Side-chain requirements of a nanobody directed at bacterial thioredoxin

The target was a bacterial thioredoxin, a small protein that reduces disulfide bonds. The site comprised the loop from its exposed tryptophan into the adjoining helix, together with neighboring loops, a second helix and the edge of a strand. All structures were computed, and each outcome came from comparing predicted interfaces rather than from measurement.

Target sequence: MVHHDKGIAEVTGSDFDQVVLASKVPVLVDFWAEWCGPCRMVHPILEQIAGKYEGKVLVAKVDVDGSGNHQLAKKYGVRSIPALFLIKDGQVVDEWVGYDDNMGETLAAAIEKAIAEK

Starting nanobody sequence: QVQLQESGGGLVQAGGSLRLSCAASGSISDIKVFGWYRQAPGKEREQVAGIYSFGFTSYADSVKGRFTISRDNDTVYLQMNSLKPEDTAVYYCAASFKSPSGNSGDFPYWGQGTQVTVSS

The two are predicted to dock like this:
């Protein structure tokens, strides 16, 4: 469990609709797995984003090896991880696959755009 | 009692291709995850690719679009295309059958490695 104040929400296929799709703020969703090296490199970036945009963005992660979670990931067309989706008002507005060194800046820019749009 | 054996390494010219194989044997009927790692002299070992319980894959940024990991039962492959001298390293296969809720970032089973050398 991740605290909503400072952390990343751990989300499953069973609560995704309530936590992500029904969210009043944009949600950055990370599909990941425990043994995935690049996925683990993304997590510190997500922690920084969750802190910087507290109350304006929800950051969530879905472990694709978790029970029932692989079907959710396949529904979103995930084949390679880490796969990240920015979801606003229940709609995917941006997506990314893989880790790179500029990811923090790329994600922040997309988040600020999503927050600003009506 | 798990054994991993890599094969398919060798010397290849830049721009060429190699296909690495890793055969798993022993008490391994339920392997959940395979990974390919590489280590060049004087550098830390890095994960090049991974393949997970439900066929999801991952790739290091340096190899995306050039390398493809795949799995057939207890054999995992790494197709390496458009090889560069920077890809020169010993390549290791790794495996685990722990559930996704496991807390280890390190694989419990490793192969002995196969050398890949890419000449310019």
């Amino acid at each position: 469990m991740v605290h909503h104040d400072k952390g990343i929400a751990e989300v499953t296929g069973s609560d995704f609709d309530q936590v992500v799709l029904a969210s009043k703020v944009p949600v950055l969703v990370d599909f990941w797995a425990e043994w995935c090296g690049p996925c683990r490199m993304v997590h510190p970036i997500l922690e920084q984003i969750a802190g910087k945009y507290e109350g304006k963005v929800l950051v969530a992660k879905v472990d694709v090896d978790g029970s029932g979670n692989h079907q959710l990931a396949k529904k979103y067309g995930v084949r390679s991880i880490p796969a990240l989706f920015l979801i606003k008002d229940g709609q995917v507005v941006d997506e990314w696959v893989g880790y790179d060194d500029n990811m923090g800046e790329t994600l922040a820019a997309a988040i600020e755009k999503a927050i600003a749009e009506k | 009692q798990v054994q991993l054996q890599e094969s398919g390494g060798g010397l290849v010219q830049a721009g060429g291709s190699l296909r690495l194989s890793c055969a798993a044997s022993g008490s391994i009927s339920d392997i959940k995850v395979f990974g390919w790692y590489r280590q060049a002299p004087g550098k830390e070992r890095e994960q090049v690719a991974g393949i997970y319980s439900f066929g999801f894959t991952s790739y290091a940024d340096s190899v995306k679009g050039r390398f493809t990991i795949s799995r057939d039962n207890d054999t995992v492959y790494l197709q390496m295309n458009s090889l560069k001298p920077e890809d020169t390293a010993v390549y290791y296969c790794a495996a685990s059958f722990k559930s996704p809720s496991g807390n280890s970032g390190d694989f419990p089973y490793w192969g002995q490695g196969t050398q890949v050398t890419v000449s310019s």

Residues were numbered sequentially along each chain, without an antibody numbering scheme. Every change was made in the nanobody, and each design was compared with the parent sequence, meaning the best one so far.

The first design, p.Phe56Ile in CDR2, was predicted to reduce binding. The phenylalanine had lain against target Val64, His70, Ala73, Lys74, Val78 and Arg79. Isoleucine kept only Val64 of these and met Trp35 and Ile81 in a shifted pose, suggesting that the shorter, branched side chain could not span the same surface.

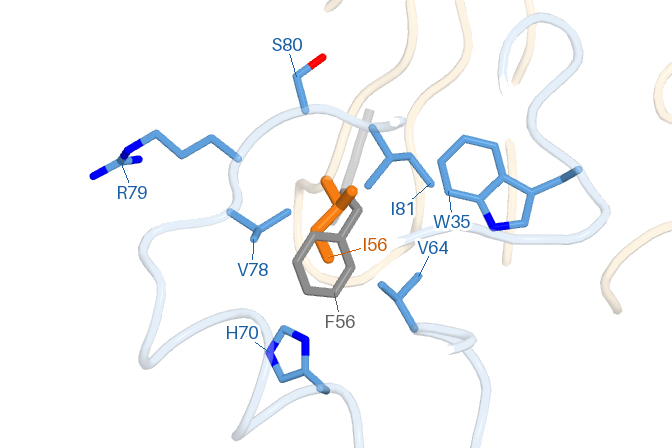
The p.Phe56Ile change near target Trp35, Val64, His70 and Ile81, with the old side chain gray, the new one orange and target residues blue. Throughout, dashed lines are the polar contacts of just the one model drawn; the text counts only contacts that most of the models share.

The CDR2 change p.Tyr59Arg compromised predicted affinity. Tyrosine had only grazed target Pro38, Ser80 and Ile81, and arginine grazed the first two without finding a partner for its charge. Binder Pro100 also left target Asp65, but these small differences did not clearly explain the result.

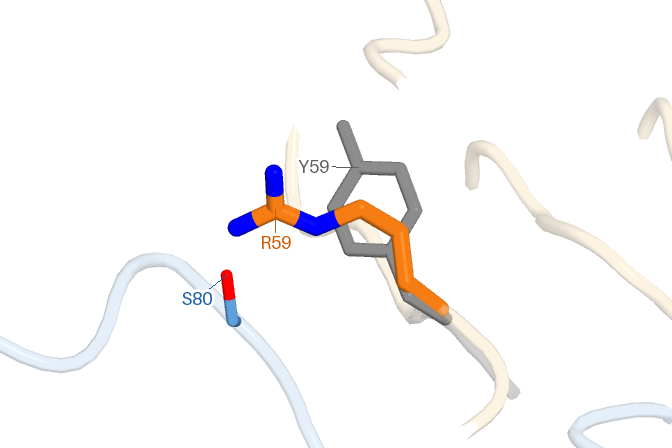
The p.Tyr59Arg change beside target Ser80.

Taken together, p.Phe56Leu/p.Phe107Asn appeared to disfavor binding in the model. Leucine retained target Val64, Val78 and Arg79 but lost the helical His70, Ala73 and Lys74. In CDR3, asparagine gave up the phenylalanine's contact with target Trp35. Either loss of aromatic surface could have been responsible.

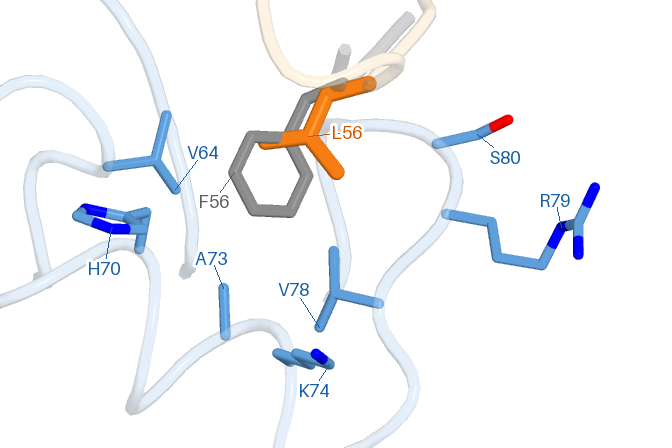
The p.Phe56Leu change among target Val64, His70, Ala73, Lys74, Val78 and Arg79.

For p.Pro100Gly in CDR3, the prediction was probably a wash. Proline had rested on target Asp65, whereas glycine merely brushed the area. Binder Ser99 took up contact with Asp65 and binder Lys64 bonded to the backbone of target Val97, perhaps compensating. The parent sequence remained the starting nanobody.

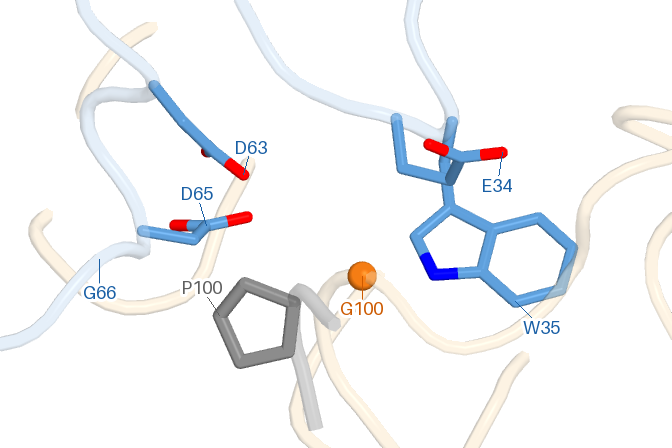
The p.Pro100Gly change near target Glu34, Trp35 and Asp65.

The p.Val33Tyr/p.Gly105Leu design was expected to reduce binding severely. Val33 in CDR1 had packed against target Trp35, and Gly105 in CDR3 had lightly touched Trp35 and Arg40. The variant could not be placed reliably on the target, so crowding by the larger side chains was only a conjecture.

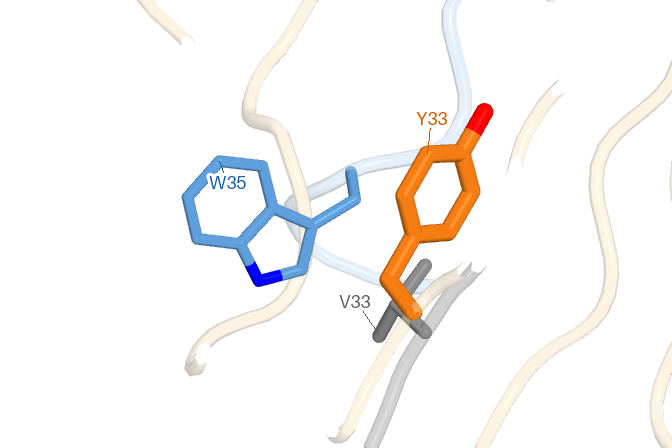
The p.Val33Tyr change beside target Trp35, with the variant laid onto the earlier design's pose.

The p.Pro100Ser change boosted predicted affinity. In place of proline's contact with target Asp65, serine hydrogen-bonded to target Glu34. Binder Phe54 and Ser99 now met Asp65, and the Ser99 backbone bonded to target Trp35. Since glycine had made little difference, the benefit plausibly came from offering a hydroxyl to the acidic loop rather than simply from removing proline. This design became the parent sequence.

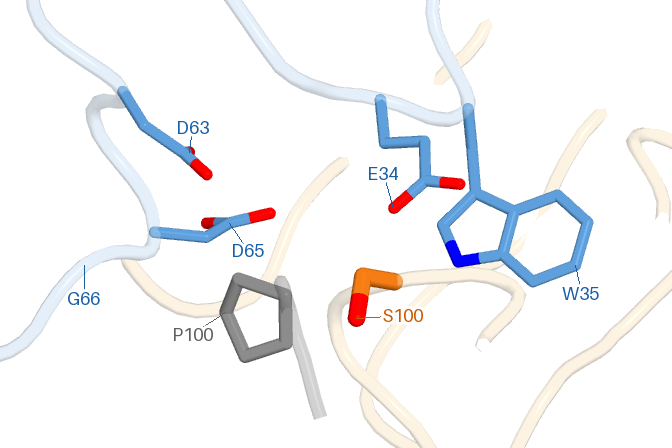
The p.Pro100Ser change near target Glu34, Trp35 and Asp65.

As a pair, p.Phe56Ile/p.Ser58Ala appeared to weaken modelled binding. Alanine added target Trp35 and Cys36 to the serine's contact with Ile81, but isoleucine reached only Val64 and Ile81. Binder Tyr52 also left target Cys36 and Ile81, so the added packing in CDR2 apparently did not cover the losses.

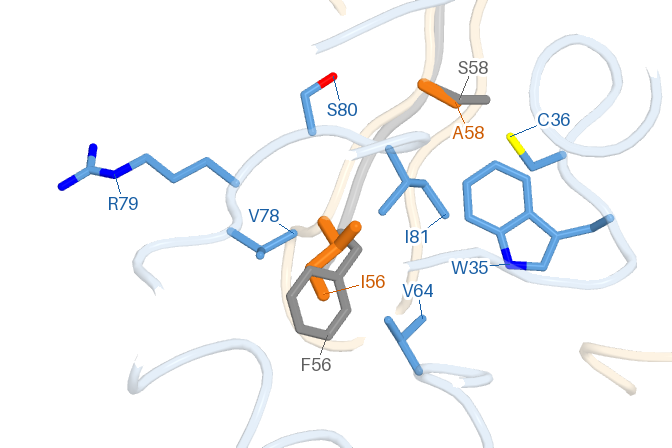
The p.Phe56Ile/p.Ser58Ala changes near target Trp35, Cys36, Val64 and Ile81.

With p.Phe56Val/p.Tyr59Trp, a large impairment was predicted. Valine abandoned the phenylalanine's whole patch for target Ser80 and Ile81, while tryptophan settled against Ser80 and Val97. Backbone hydrogen bonds from binder Phe54 to target Lys74 and from binder Ser99 to target Trp35 disappeared. The two changes could not be judged separately.

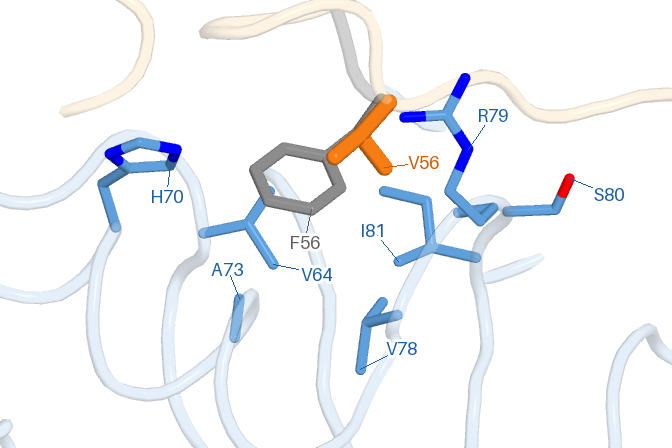
The p.Phe56Val change near target Val64, His70, Val78, Ser80 and Ile81.

Introduced alone into the Ser100 parent sequence, p.Phe56Ile reduced predicted binding. Isoleucine again traded the broad aromatic contact for target Val64 and Ile81, and binder Phe54 lost its hold on target Asp65 and Lys74. New hydrogen bonds from binder Ser53 and Thr57 apparently did not make up the difference.

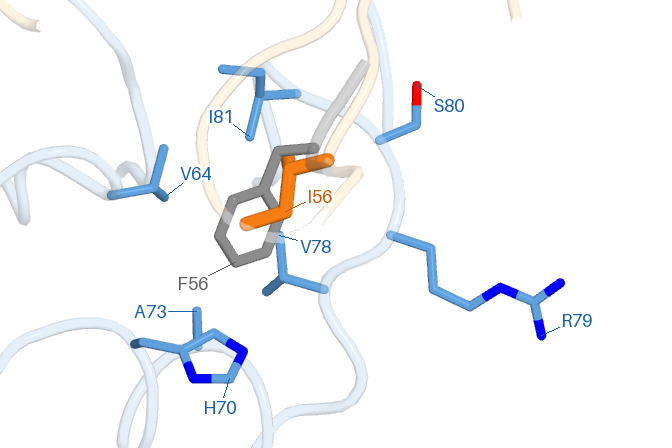
The p.Phe56Ile change among target Val64, His70, Ala73, Val78 and Ile81.

The CDR3 change p.Ser96Gly compromised computed affinity. Serine had touched target Trp35, whereas glycine made no stable contact. Binder Lys98 and Ser99 both lost backbone hydrogen bonds to Trp35, although Lys98 gained contact with target Asp65. Glycine's flexibility may have loosened the loop.

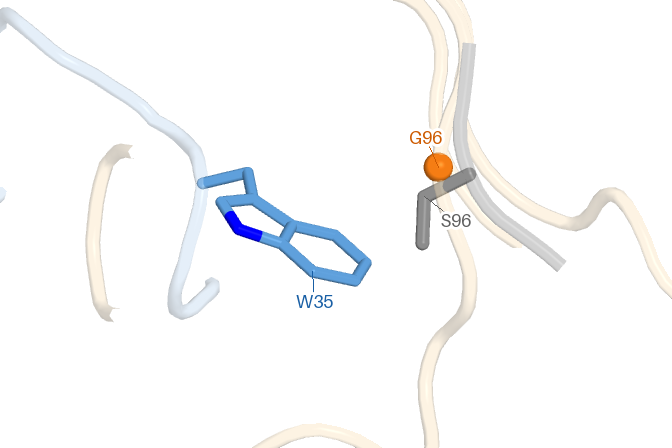
The p.Ser96Gly change beside target Trp35.

In combination, p.Tyr52Phe/p.Ser58Tyr appeared strongly unfavorable to predicted binding. In CDR2, Tyr52 had contacted target Ala33, Trp35, Cys36 and Ile81, while phenylalanine met only Trp35 and Asp65. The new Tyr58 spread over target Trp35, Cys36, Pro38 and Ile81, yet binder Ser100 and Ser101 lost their hydrogen bonds to target Glu34. The added bulk may have disturbed the fit, although neither change was tested alone.

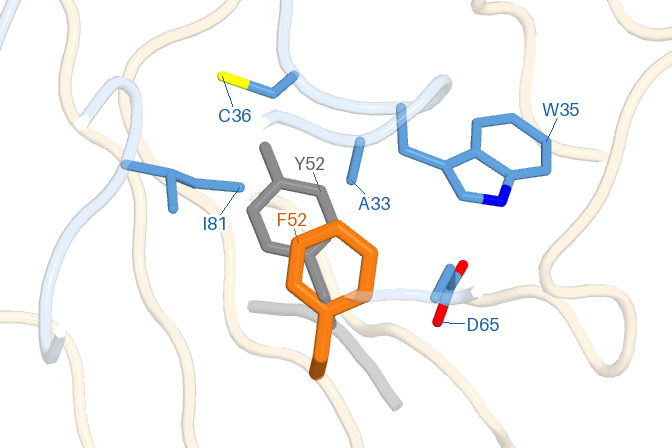
The p.Tyr52Phe change near target Ala33, Trp35, Cys36, Asp65 and Ile81.

For p.Phe107Tyr, the model indicated a severe impairment. Tyrosine still packed against target Trp35 and even hydrogen-bonded to its backbone, while the bond between binder Phe54 and target Lys74 was lost. These contacts did not account for so large an effect, although burying a hydroxyl can be costly.

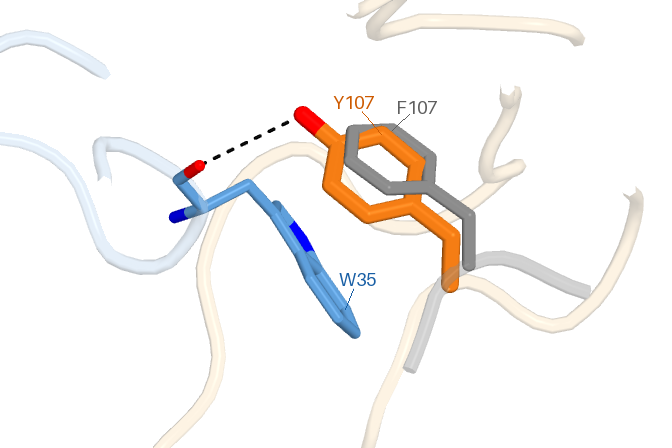
The p.Phe107Tyr change beside target Trp35.

The p.Tyr52Asn/p.Phe56Ile design was predicted to improve binding. Asparagine kept contact with target Trp35, gave up the tyrosine's other partners and hydrogen-bonded to Asp65, a good match for its amide. Isoleucine again met target Val64 and Ile81. Binder Thr57 gained hydrogen bonds to target Arg79 and Ser80, and binder Ser58 reached Trp35, although binder Phe54 and Ser96 lost contacts.

Because p.Phe56Ile alone had been unfavorable in the same parent sequence, Asn52 made the difference in this setting, perhaps by letting CDR2 sit closer. Whether it would have helped alongside Phe56 was not tested. Both changes were carried into the new parent sequence.

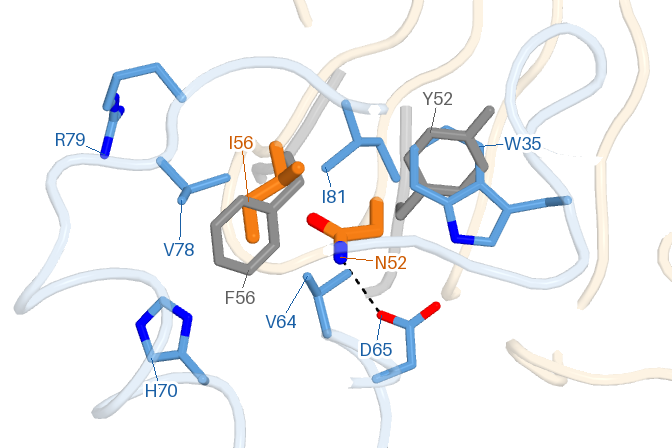
The p.Tyr52Asn/p.Phe56Ile changes near target Trp35, Val64, Asp65 and Ile81.

The CDR1 change p.Lys32Tyr left predicted affinity essentially unaltered. Lysine had made no lasting contact, whereas tyrosine packed against and hydrogen-bonded to target Asp65. Binder Asp61 lost contact with target Tyr99, possibly offsetting the gain, and the change was not kept.

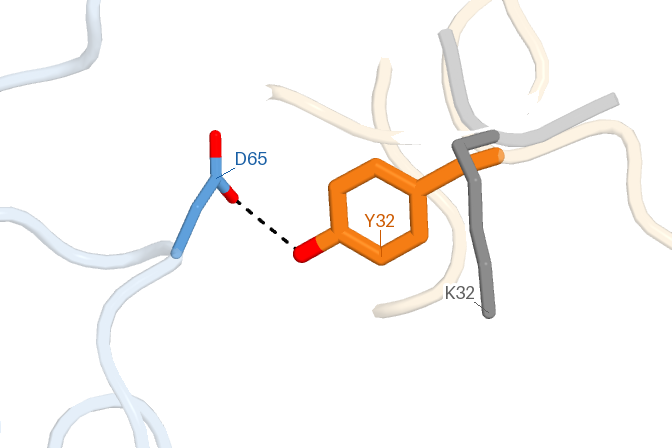
The p.Lys32Tyr change beside target Asp65.

Taken jointly, p.Ser58Ala/p.Asn103Arg appeared binding-neutral in the model. Alanine preserved packing on target Trp35, Cys36 and Ile81 but lost the serine's hydrogen bond to the Ile81 backbone. In CDR3, Asn103 had skimmed target Glu34, and arginine brought a like charge near target Arg40. Neither apparent liability produced a clear net cost, and the parent sequence stood.

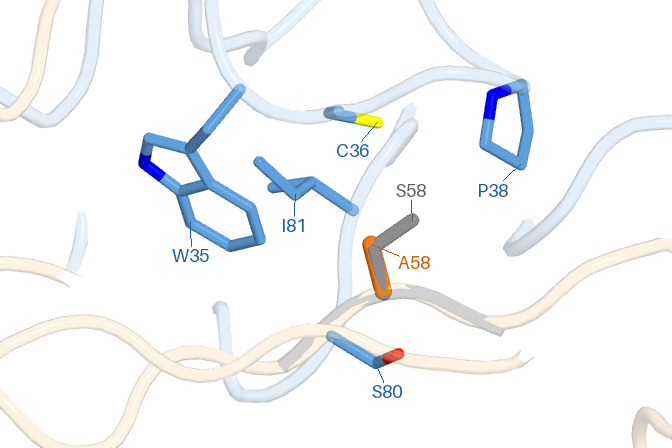
The p.Ser58Ala change near target Trp35, Cys36 and Ile81.

For p.Gly50Arg/p.Gly55Asn in CDR2, a large impairment was computed. Position 55 barely reached target Arg79 with either residue. Arg50 packed on target Trp35 and bonded to its backbone, where glycine had hardly touched, but binder Gln47 and Phe107 lost their own contacts with Trp35. Arginine may have displaced them, although a backbone requirement for Gly55 could not be excluded.

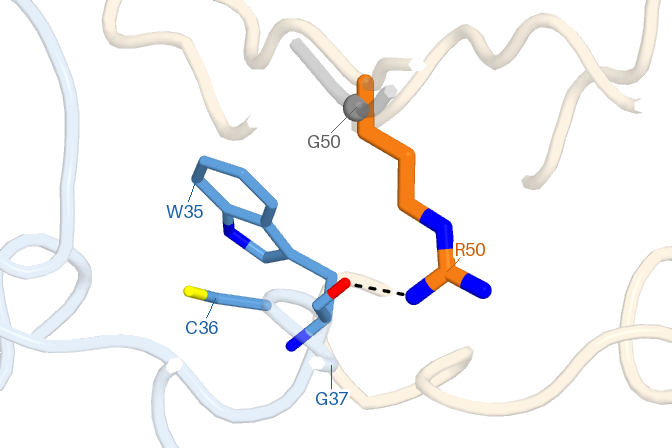
The p.Gly50Arg change near target Trp35, Cys36 and Gly37.

The best design overall was p.Tyr52Asn/p.Phe56Ile/p.Pro100Ser, which had a confidently modelled interface and was predicted to bind far better than the starting nanobody.

Final nanobody sequence: QVQLQESGGGLVQAGGSLRLSCAASGSISDIKVFGWYRQAPGKEREQVAGINSFGITSYADSVKGRFTISRDNDTVYLQMNSLKPEDTAVYYCAASFKSSSGNSGDFPYWGQGTQVTVSS

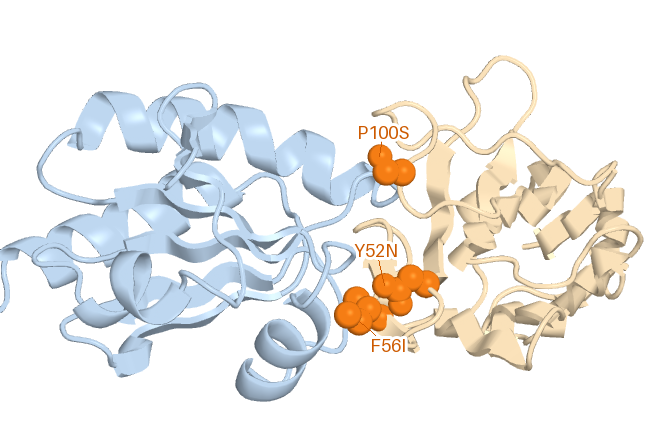
The final complex, with the target pale blue, the binder pale orange and side chains that differ from the start shown as orange spheres.

Overall, the predictions favored a binder that surrounded target Trp35 with nonpolar Val33 and Phe107 and compact Asn52 and Ser58, while framework Gln47 bonded to the target backbone at Trp35 and Gly37. Binder Thr57 paired backbone to backbone with target Arg79 and Ile81, and Phe54 rested on target His70. The target's acidic residues suited small hydrogen-bond donors: Asn52 for Asp65 and serine at position 100, although the latter's bond to Glu34 was not among the final design's main contacts. Position 56 called for a hydrophobic side chain against target Val64, with phenylalanine preferred beside Tyr52 and isoleucine succeeding only with Asn52.

The predictions argued against Arg59, Gly96 and Tyr107 in the binder and, less certainly because the changes came in pairs, against added bulk at positions 33, 50, 58 and 105. A new contact with target Trp35 offered no assurance of improvement, particularly when established contacts were lost with it.